Researcher: What is the target, and where does the binder sit?

Modeller: It is a bacterial multidrug transporter, or possibly one domain of it. The site spans two helices, a loop near the C-terminus and the N-terminal tip. Every structure and outcome here is computed, with no affinity measured.

Researcher: The target sequence is: MYKPLESDWRLFKKKIIGWQERYMERLLDEYANCLDRDLPVSTKFWALEKRINSDKKKPGVRLMLSRSNMVFDIARLINDGAISIEEISDFSEELKETINFFHEIE

The starting design, a helical minibinder of 72 residues, is: SEREKLAKEFESLVDEMIALAKKAKTEGESPADVARKKKLKDKMLDIISKAKDDPELRKVFAKLMKKLFSVM

In silico complex, binder last:
Amino acid sequence: MYKPLESDWRLFKKKIIGWQERYMERLLDEYANCLDRDLPVSTKFWALEKRINSDKKKPGVRLMLSRSNMVFDIARLINDGAISIEEISDFSEELKETINFFHEIE
Amino acid sequence: SEREKLAKEFESLVDEMIALAKKAKTEGESPADVARKKKLKDKMLDIISKAKDDPELRKVFAKLMKKLFSVM
Repeated sequence: MYKPLESDWRLFKKKIIGWQERYMERLLDEYANCLDRDLPVSTKFWALEKRINSDKKKPGVRLMLSRSNMVFDIARLINDGAISIEEISDFSEELKETINFFHEIE
Repeated sequence: SEREKLAKEFESLVDEMIALAKKAKTEGESPADVARKKKLKDKMLDIISKAKDDPELRKVFAKLMKKLFSVM
């Protein structure tokens, strides 16, 4: 039975806010770049609305914190590019090994 | 073999997770669905712990997880 370490949980709670702020800063930059494109204004408006509706569901934007979901949430953050594998270096070896099963390794 | 058994079991769990994710998009997510997802996630983590040092299983599981995340 998988049981998250309390130290990993405390570290996750400490780091998640900064990870989300950085990810959303990146998203805002991407939105600004999309609006600068040479396209009809209405096309850009509806593309942005669709993009925001998709992004707001991602754990890098909105996340209900749960001990039992922490490993899956971290795996999804990495999959979405919100964080890199190197940013969990301070977590336990057990957690890092489990996360490695969530990515393709070359 | 044990490897094939673990791979098949993990794939079955991922397929059920995908079905629940697709259902949530069209019908919403019931409390029973939330509870089932939690049980599936726990089982997936148990299988990963058993597969710990098997690089072939790691490749298989990573591909299955990528498939799951693409639906969510």

Substitutions are all in the binder, and each design is compared with the parent sequence, the best so far. Binder R58, in helix 3, lies against target N100, F101 and I105. Is R58K affinity-enhancing, affinity-reducing or neutral?

Modeller: Neutral, by prediction, so the parent sequence stays. Lysine still reaches target N100 and F101 but loses I105. A long, positively charged side chain of either kind seems adequate.

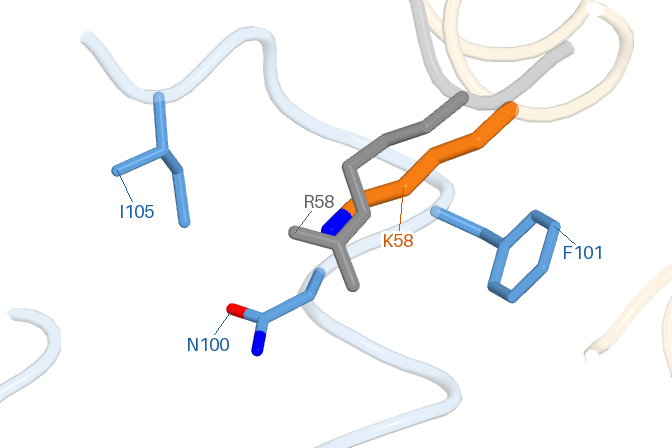
R58K beside target N100, F101 and I105, with the old side chain gray, the new one orange and target residues blue. In every panel, a dashed line is a polar contact in that particular model; only those that persist from model to model count as bonds in the text.

Researcher: Binder I48, in helix 2, rests on target F101 and F102. Could I48V cost the binder some grip?

Modeller: No, the predicted grip stays as before, and I48 remains. Valine meets the same rings, so a slightly smaller branched side chain apparently suffices.

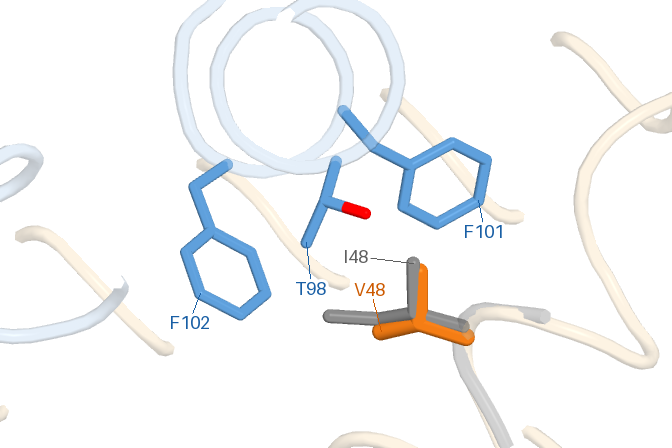
I48V with target T98, F101 and F102.

Researcher: I'm thinking about L45I, where the helix 2 leucine touches target Y2 and F72. Worth it?

Modeller: Not for binding; no change is expected, and L45 stays. Isoleucine keeps those contacts, probably because it offers the aromatic rings a similar hydrophobic bulk.

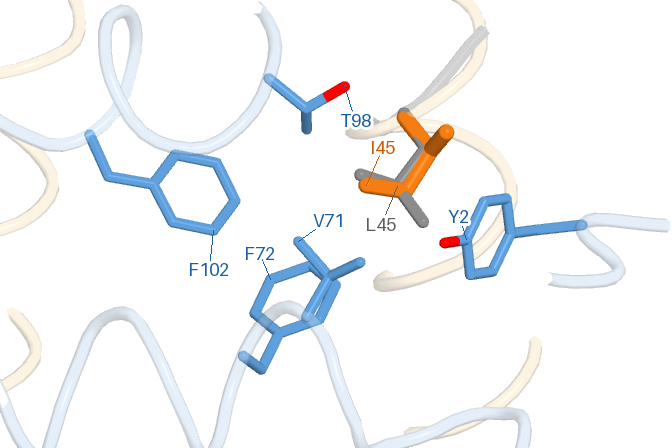
L45I with target Y2, V71, F72, T98 and F102.

Researcher: In helix 3, binder A62 forms a backbone-to-backbone hydrogen bond with target F101 and touches H103 and E104. Binder F69 lies across target A75, R76, N79 and F102. How would you classify A62G with F69Q?

Modeller: Strongly affinity-reducing in the prediction, so neither is kept. The design has no reliable placement on the target. Glycine may destabilize the helix, and glutamine gives up a broad nonpolar face, but their effects cannot be separated.

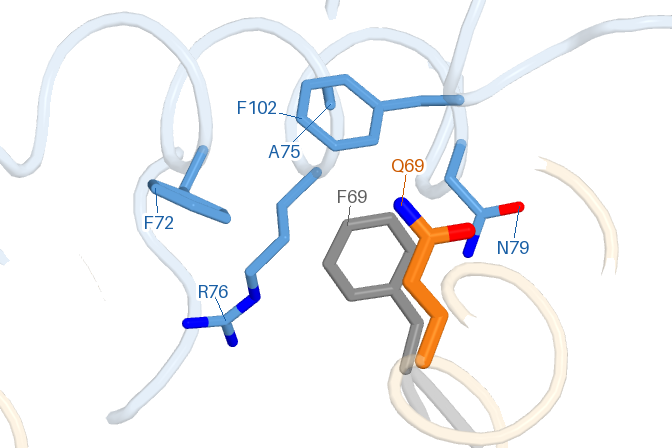
F69Q with target F72, A75, R76, N79 and F102.

Researcher: Could I48F, at the isoleucine against target F101 and F102, weaken the hold?

Modeller: Yes, the modelled hold loosens, and I48 stays. The new ring meets both phenylalanines, but binder A62 loses its hydrogen bond to target F101 and its contact with H103. Since valine is tolerated, the larger ring may be wedging the partners apart.

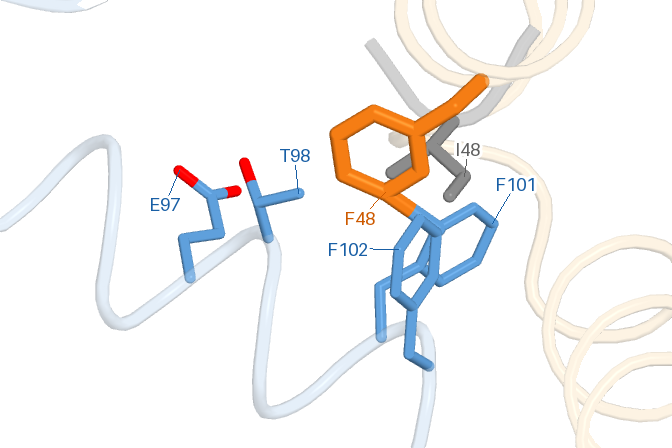
I48F with target E97, T98, F101 and F102.

Researcher: Binder E2, in helix 1, has no lasting contact with the target. Is E2L worth making?

Modeller: Probably, yes. A gain in binding is predicted, and E2L enters the parent sequence. Leucine makes no lasting contact either, so the interface does not explain the gain.

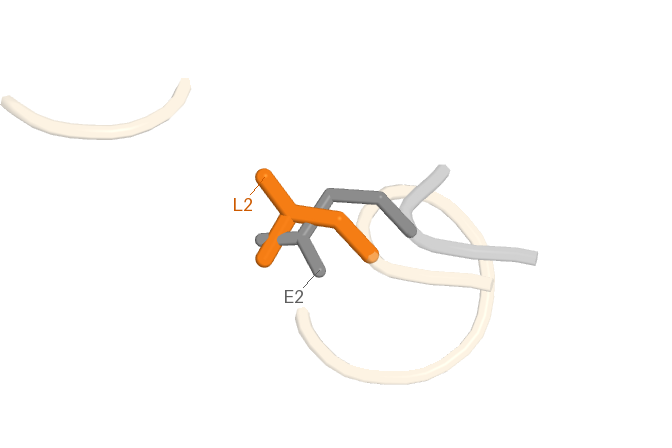
E2L, with no target residue near enough to draw.

Researcher: Binder K38, in helix 2, grazes target S68, and binder M65, in helix 3, now rests on target F102. Which class does K38T with M65Y fall into?

Modeller: Affinity-reducing, by a large predicted margin, so both are dropped. Threonine still grazes target S68, while tyrosine reaches F72 and A75 as well as F102. However, binder A51 loses target F101, and binder A62 loses its hydrogen bond and target H103. The ring may shift the binder, though K38T could contribute.

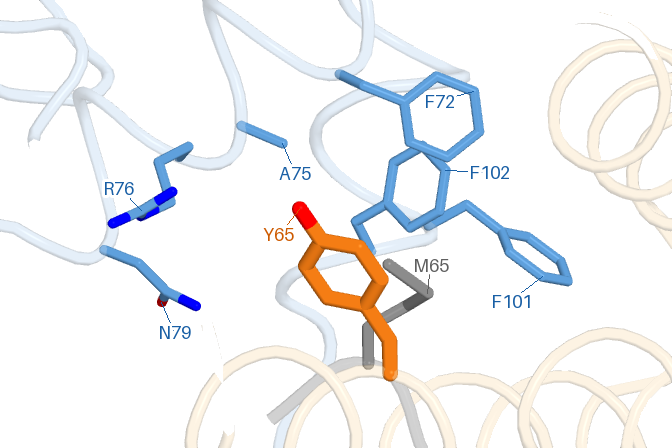
M65Y with target F72, A75, R76, N79, F101 and F102.

Researcher: Could A62L with F69Q cost some grip? The alanine sits at target F101, H103 and E104, and the phenylalanine at A75, R76, N79 and F102.

Modeller: Yes, the computed grip loosens greatly, and the parent sequence stands. Again no dependable pose emerges. F69Q is common to both such designs, which makes it a suspect, but leucine could also crowd the close backbone approach at binder position 62.

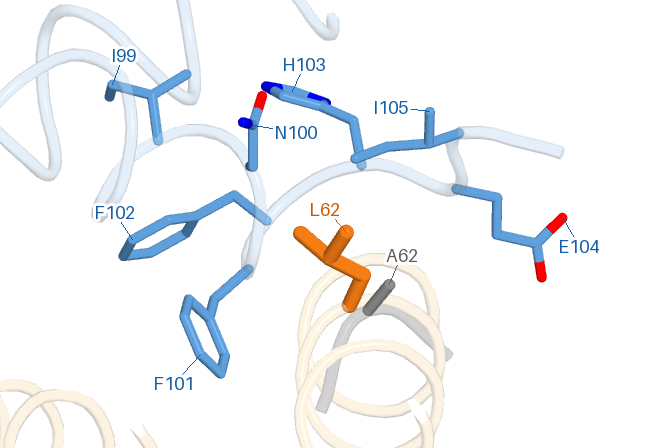
A62L, laid onto the earlier design's pose, with target I99, N100, F101, F102, H103, E104 and I105.

Researcher: What about A51V, where the helix 2 alanine touches target F101? Worth it?

Modeller: Not for binding; the prediction hardly moves, so A51 stays. Valine touches the same ring. There seems to be room for its extra carbons, but no reward.

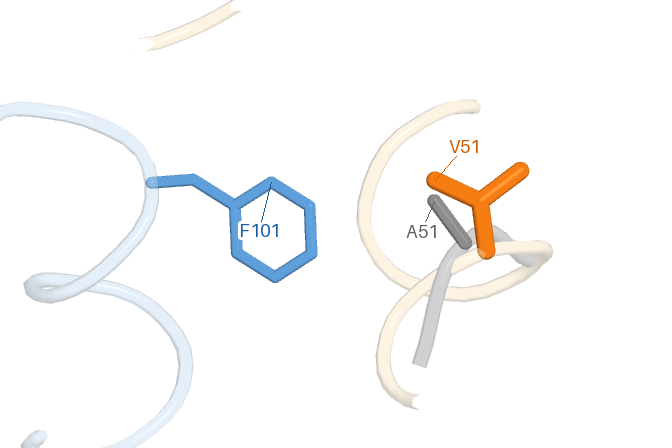
A51V with target F101.

Researcher: Binder K52, in helix 2, now only brushes target E97 and F101, while binder A62 bonds to target F101 and touches H103 and E104. How do you classify K52A with A62S?

Modeller: As sharply affinity-reducing in the model; neither carries forward. The new alanine brushes the same residues. Serine keeps the hydrogen bond and target H103 but loses E104. Its hydroxyl may suit that snug spot poorly, or the lysine's charge may matter near target E97. The small contact change does not settle it.

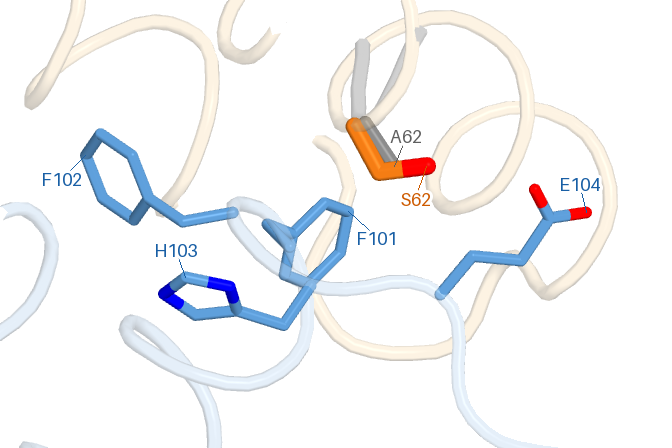
A62S with target F101, F102, H103 and E104.

Researcher: In helix 2, binder D46 skims target M1 and Y2, and binder A51 touches target F101. Could D46E with A51P loosen the grip?

Modeller: Yes, it is predicted to loosen, and both are left out. Glutamate makes no steady contact, and proline only grazes target F101. Binder A62 loses its hydrogen bond, binder F69 loses target F102, and binder M72 loses target R76. Proline may distort the helix, although it is not tried alone.

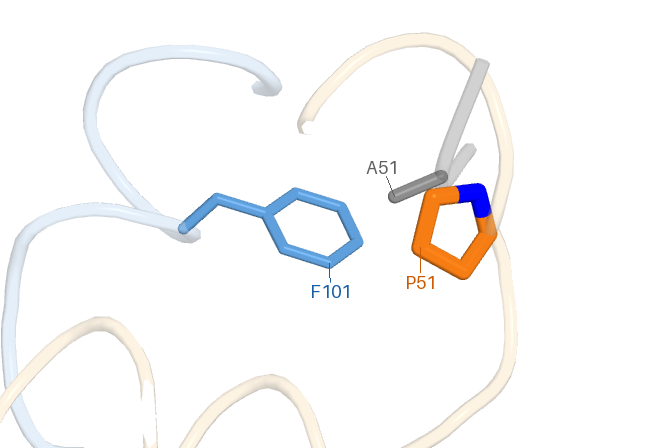
A51P with target F101.

Researcher: I'm considering D46W with M65W, replacing the aspartate near target M1 and Y2 and the methionine on F102. Worth it?

Modeller: Probably not; binding is predicted to fall steeply, so the parent sequence stays. Binder W46 finds no steady partner, while W65 reaches target F72, A75 and F102. Binder R58 gains a salt bridge to target E104, and binder K66 meets target I105. Yet binder A51 and A62 lose the same interactions as in the M65Y design. That suggests large rings at position 65 displace the binder, though neither is isolated.

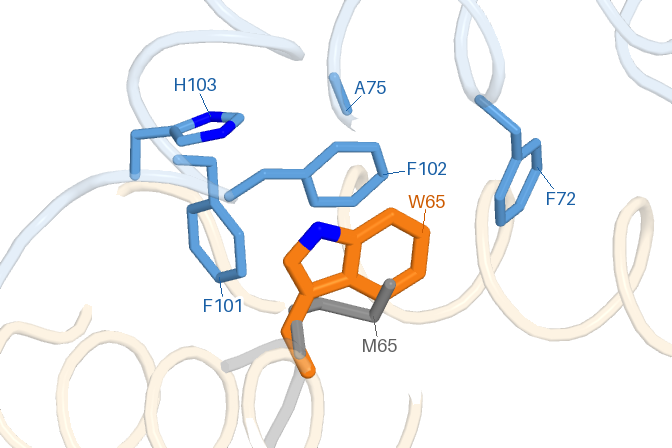
M65W with target F72, A75, F101, F102 and H103.

Researcher: Binder K38 grazes target S68, and binder L45 touches target Y2 and F72. Is K38W with L45A enhancing, reducing or neutral?

Modeller: Heavily affinity-reducing, as predicted, and neither is retained. Tryptophan settles against target M64 and S66, and alanine still touches Y2 and F72. Binder A62 gains target I105 but loses H103 and its hydrogen bond, while binder A51 loses target F101. Added bulk at position 38 or lost bulk at 45 could tilt the helix.

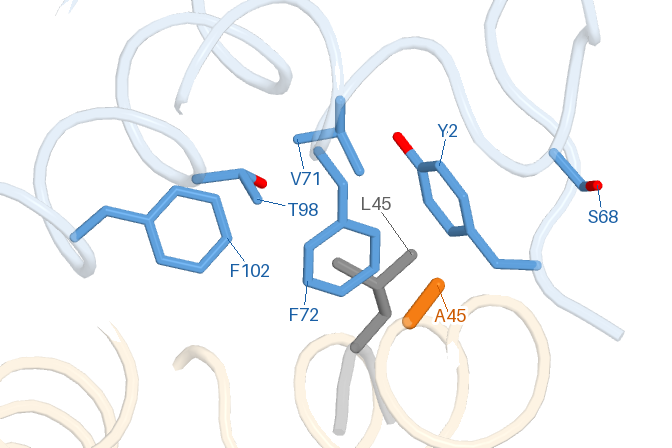
L45A with target Y2, S68, V71, F72, T98 and F102.

Researcher: Binder K41, in helix 2, hydrogen-bonds to target N69 and lies along F72. Could K41R, together with K38Q at the lysine near target S68, cost some grip?

Modeller: Yes, a great deal in the prediction, so this pair is set aside. Arginine keeps the lysine's interactions, and glutamine lightly touches target S68 and N69. These contacts do not account for the drop.

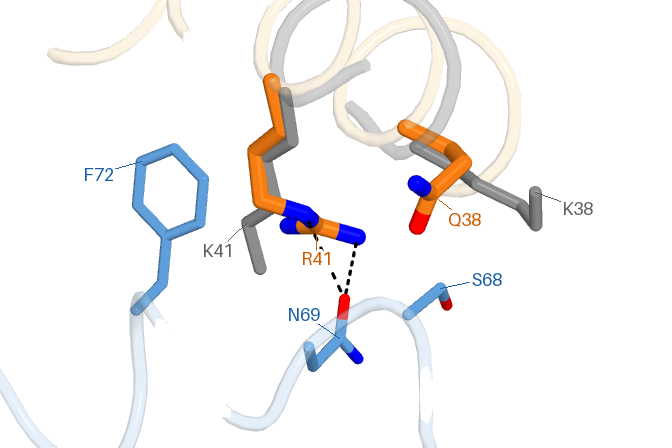
K41R and K38Q with target S68, N69 and F72.

Researcher: Is I48M worthwhile, at the isoleucine on target F101 and F102?

Modeller: Probably not; a large fall in binding is expected, and I48 stays. Methionine reaches both rings, but binder A51 and the A62 hydrogen bond lose target F101. With valine tolerated and phenylalanine disfavored, this position seems to prefer a compact, beta-branched side chain.

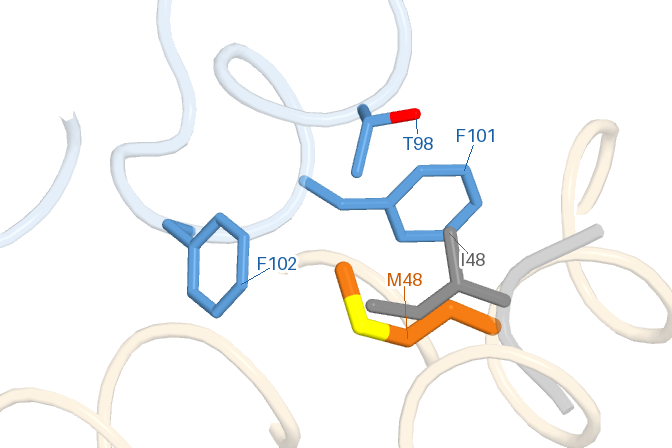
I48M with target T98, F101 and F102.

Researcher: Binder A19, in helix 1, has no steady target contact, and binder K38 grazes target S68. How would you classify A19V with K38Q?

Modeller: Affinity-enhancing, by prediction, and both join the parent sequence. Valine also makes no steady contact, while glutamine hydrogen-bonds to target S68. Its amide suits a serine hydroxyl, but A19V could contribute through the binder's fold. K38Q's presence here also points toward K41R in the earlier drop, without proving it.

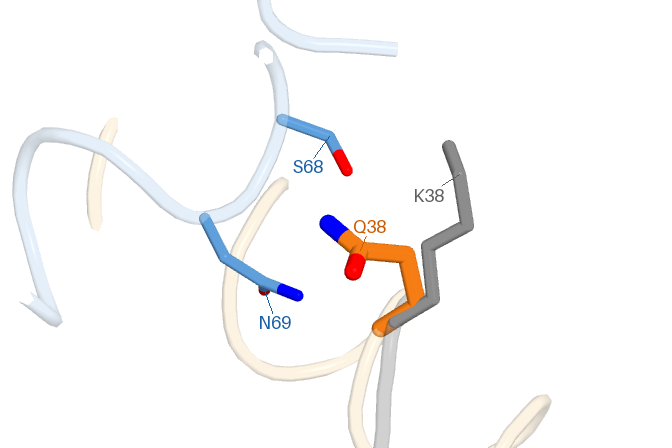
K38Q with target S68 and N69.

Researcher: Which design comes out best overall?

Modeller: The one carrying E2L, A19V and K38Q. It is predicted to bind far better than the start, with a confidently modelled interface. Its sequence is: SLREKLAKEFESLVDEMIVLAKKAKTEGESPADVARKQKLKDKMLDIISKAKDDPELRKVFAKLMKKLFSVM

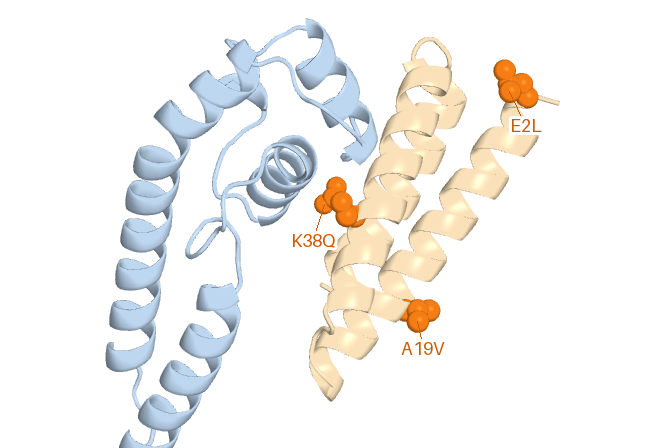
The whole final complex, with the target pale blue, the binder pale orange and side chains that differ from the start as orange spheres.

Researcher: So what does this target want from a binder?

Modeller: The predictions favor close-fitting, mostly aliphatic side chains over target F72, F101 and F102. In the binder, that means leucine or isoleucine at 45, isoleucine or valine at 48, and alanine or valine at 51. Binder M44, F61, M65 and F69 complete that surface, though M44 and F61 are untested and the others change only in pairs. Binder A62 looks best kept, since its backbone hydrogen bond to target F101 disappears in many weaker designs.

Around the edge, the predictions favor binder Q38 at target S68, K41 at target N69, and arginine or lysine at binder position 58. In the final design, binder K66 also forms a salt bridge with target E104.

They argue against phenylalanine or methionine at binder position 48. Less certainly, because these come in pairs, they disfavor large rings at 65, proline at 51, alanine at 45, arginine at 41 and glutamine at 69. Extra contacts bring no predicted benefit when the fit around target F101 is lost.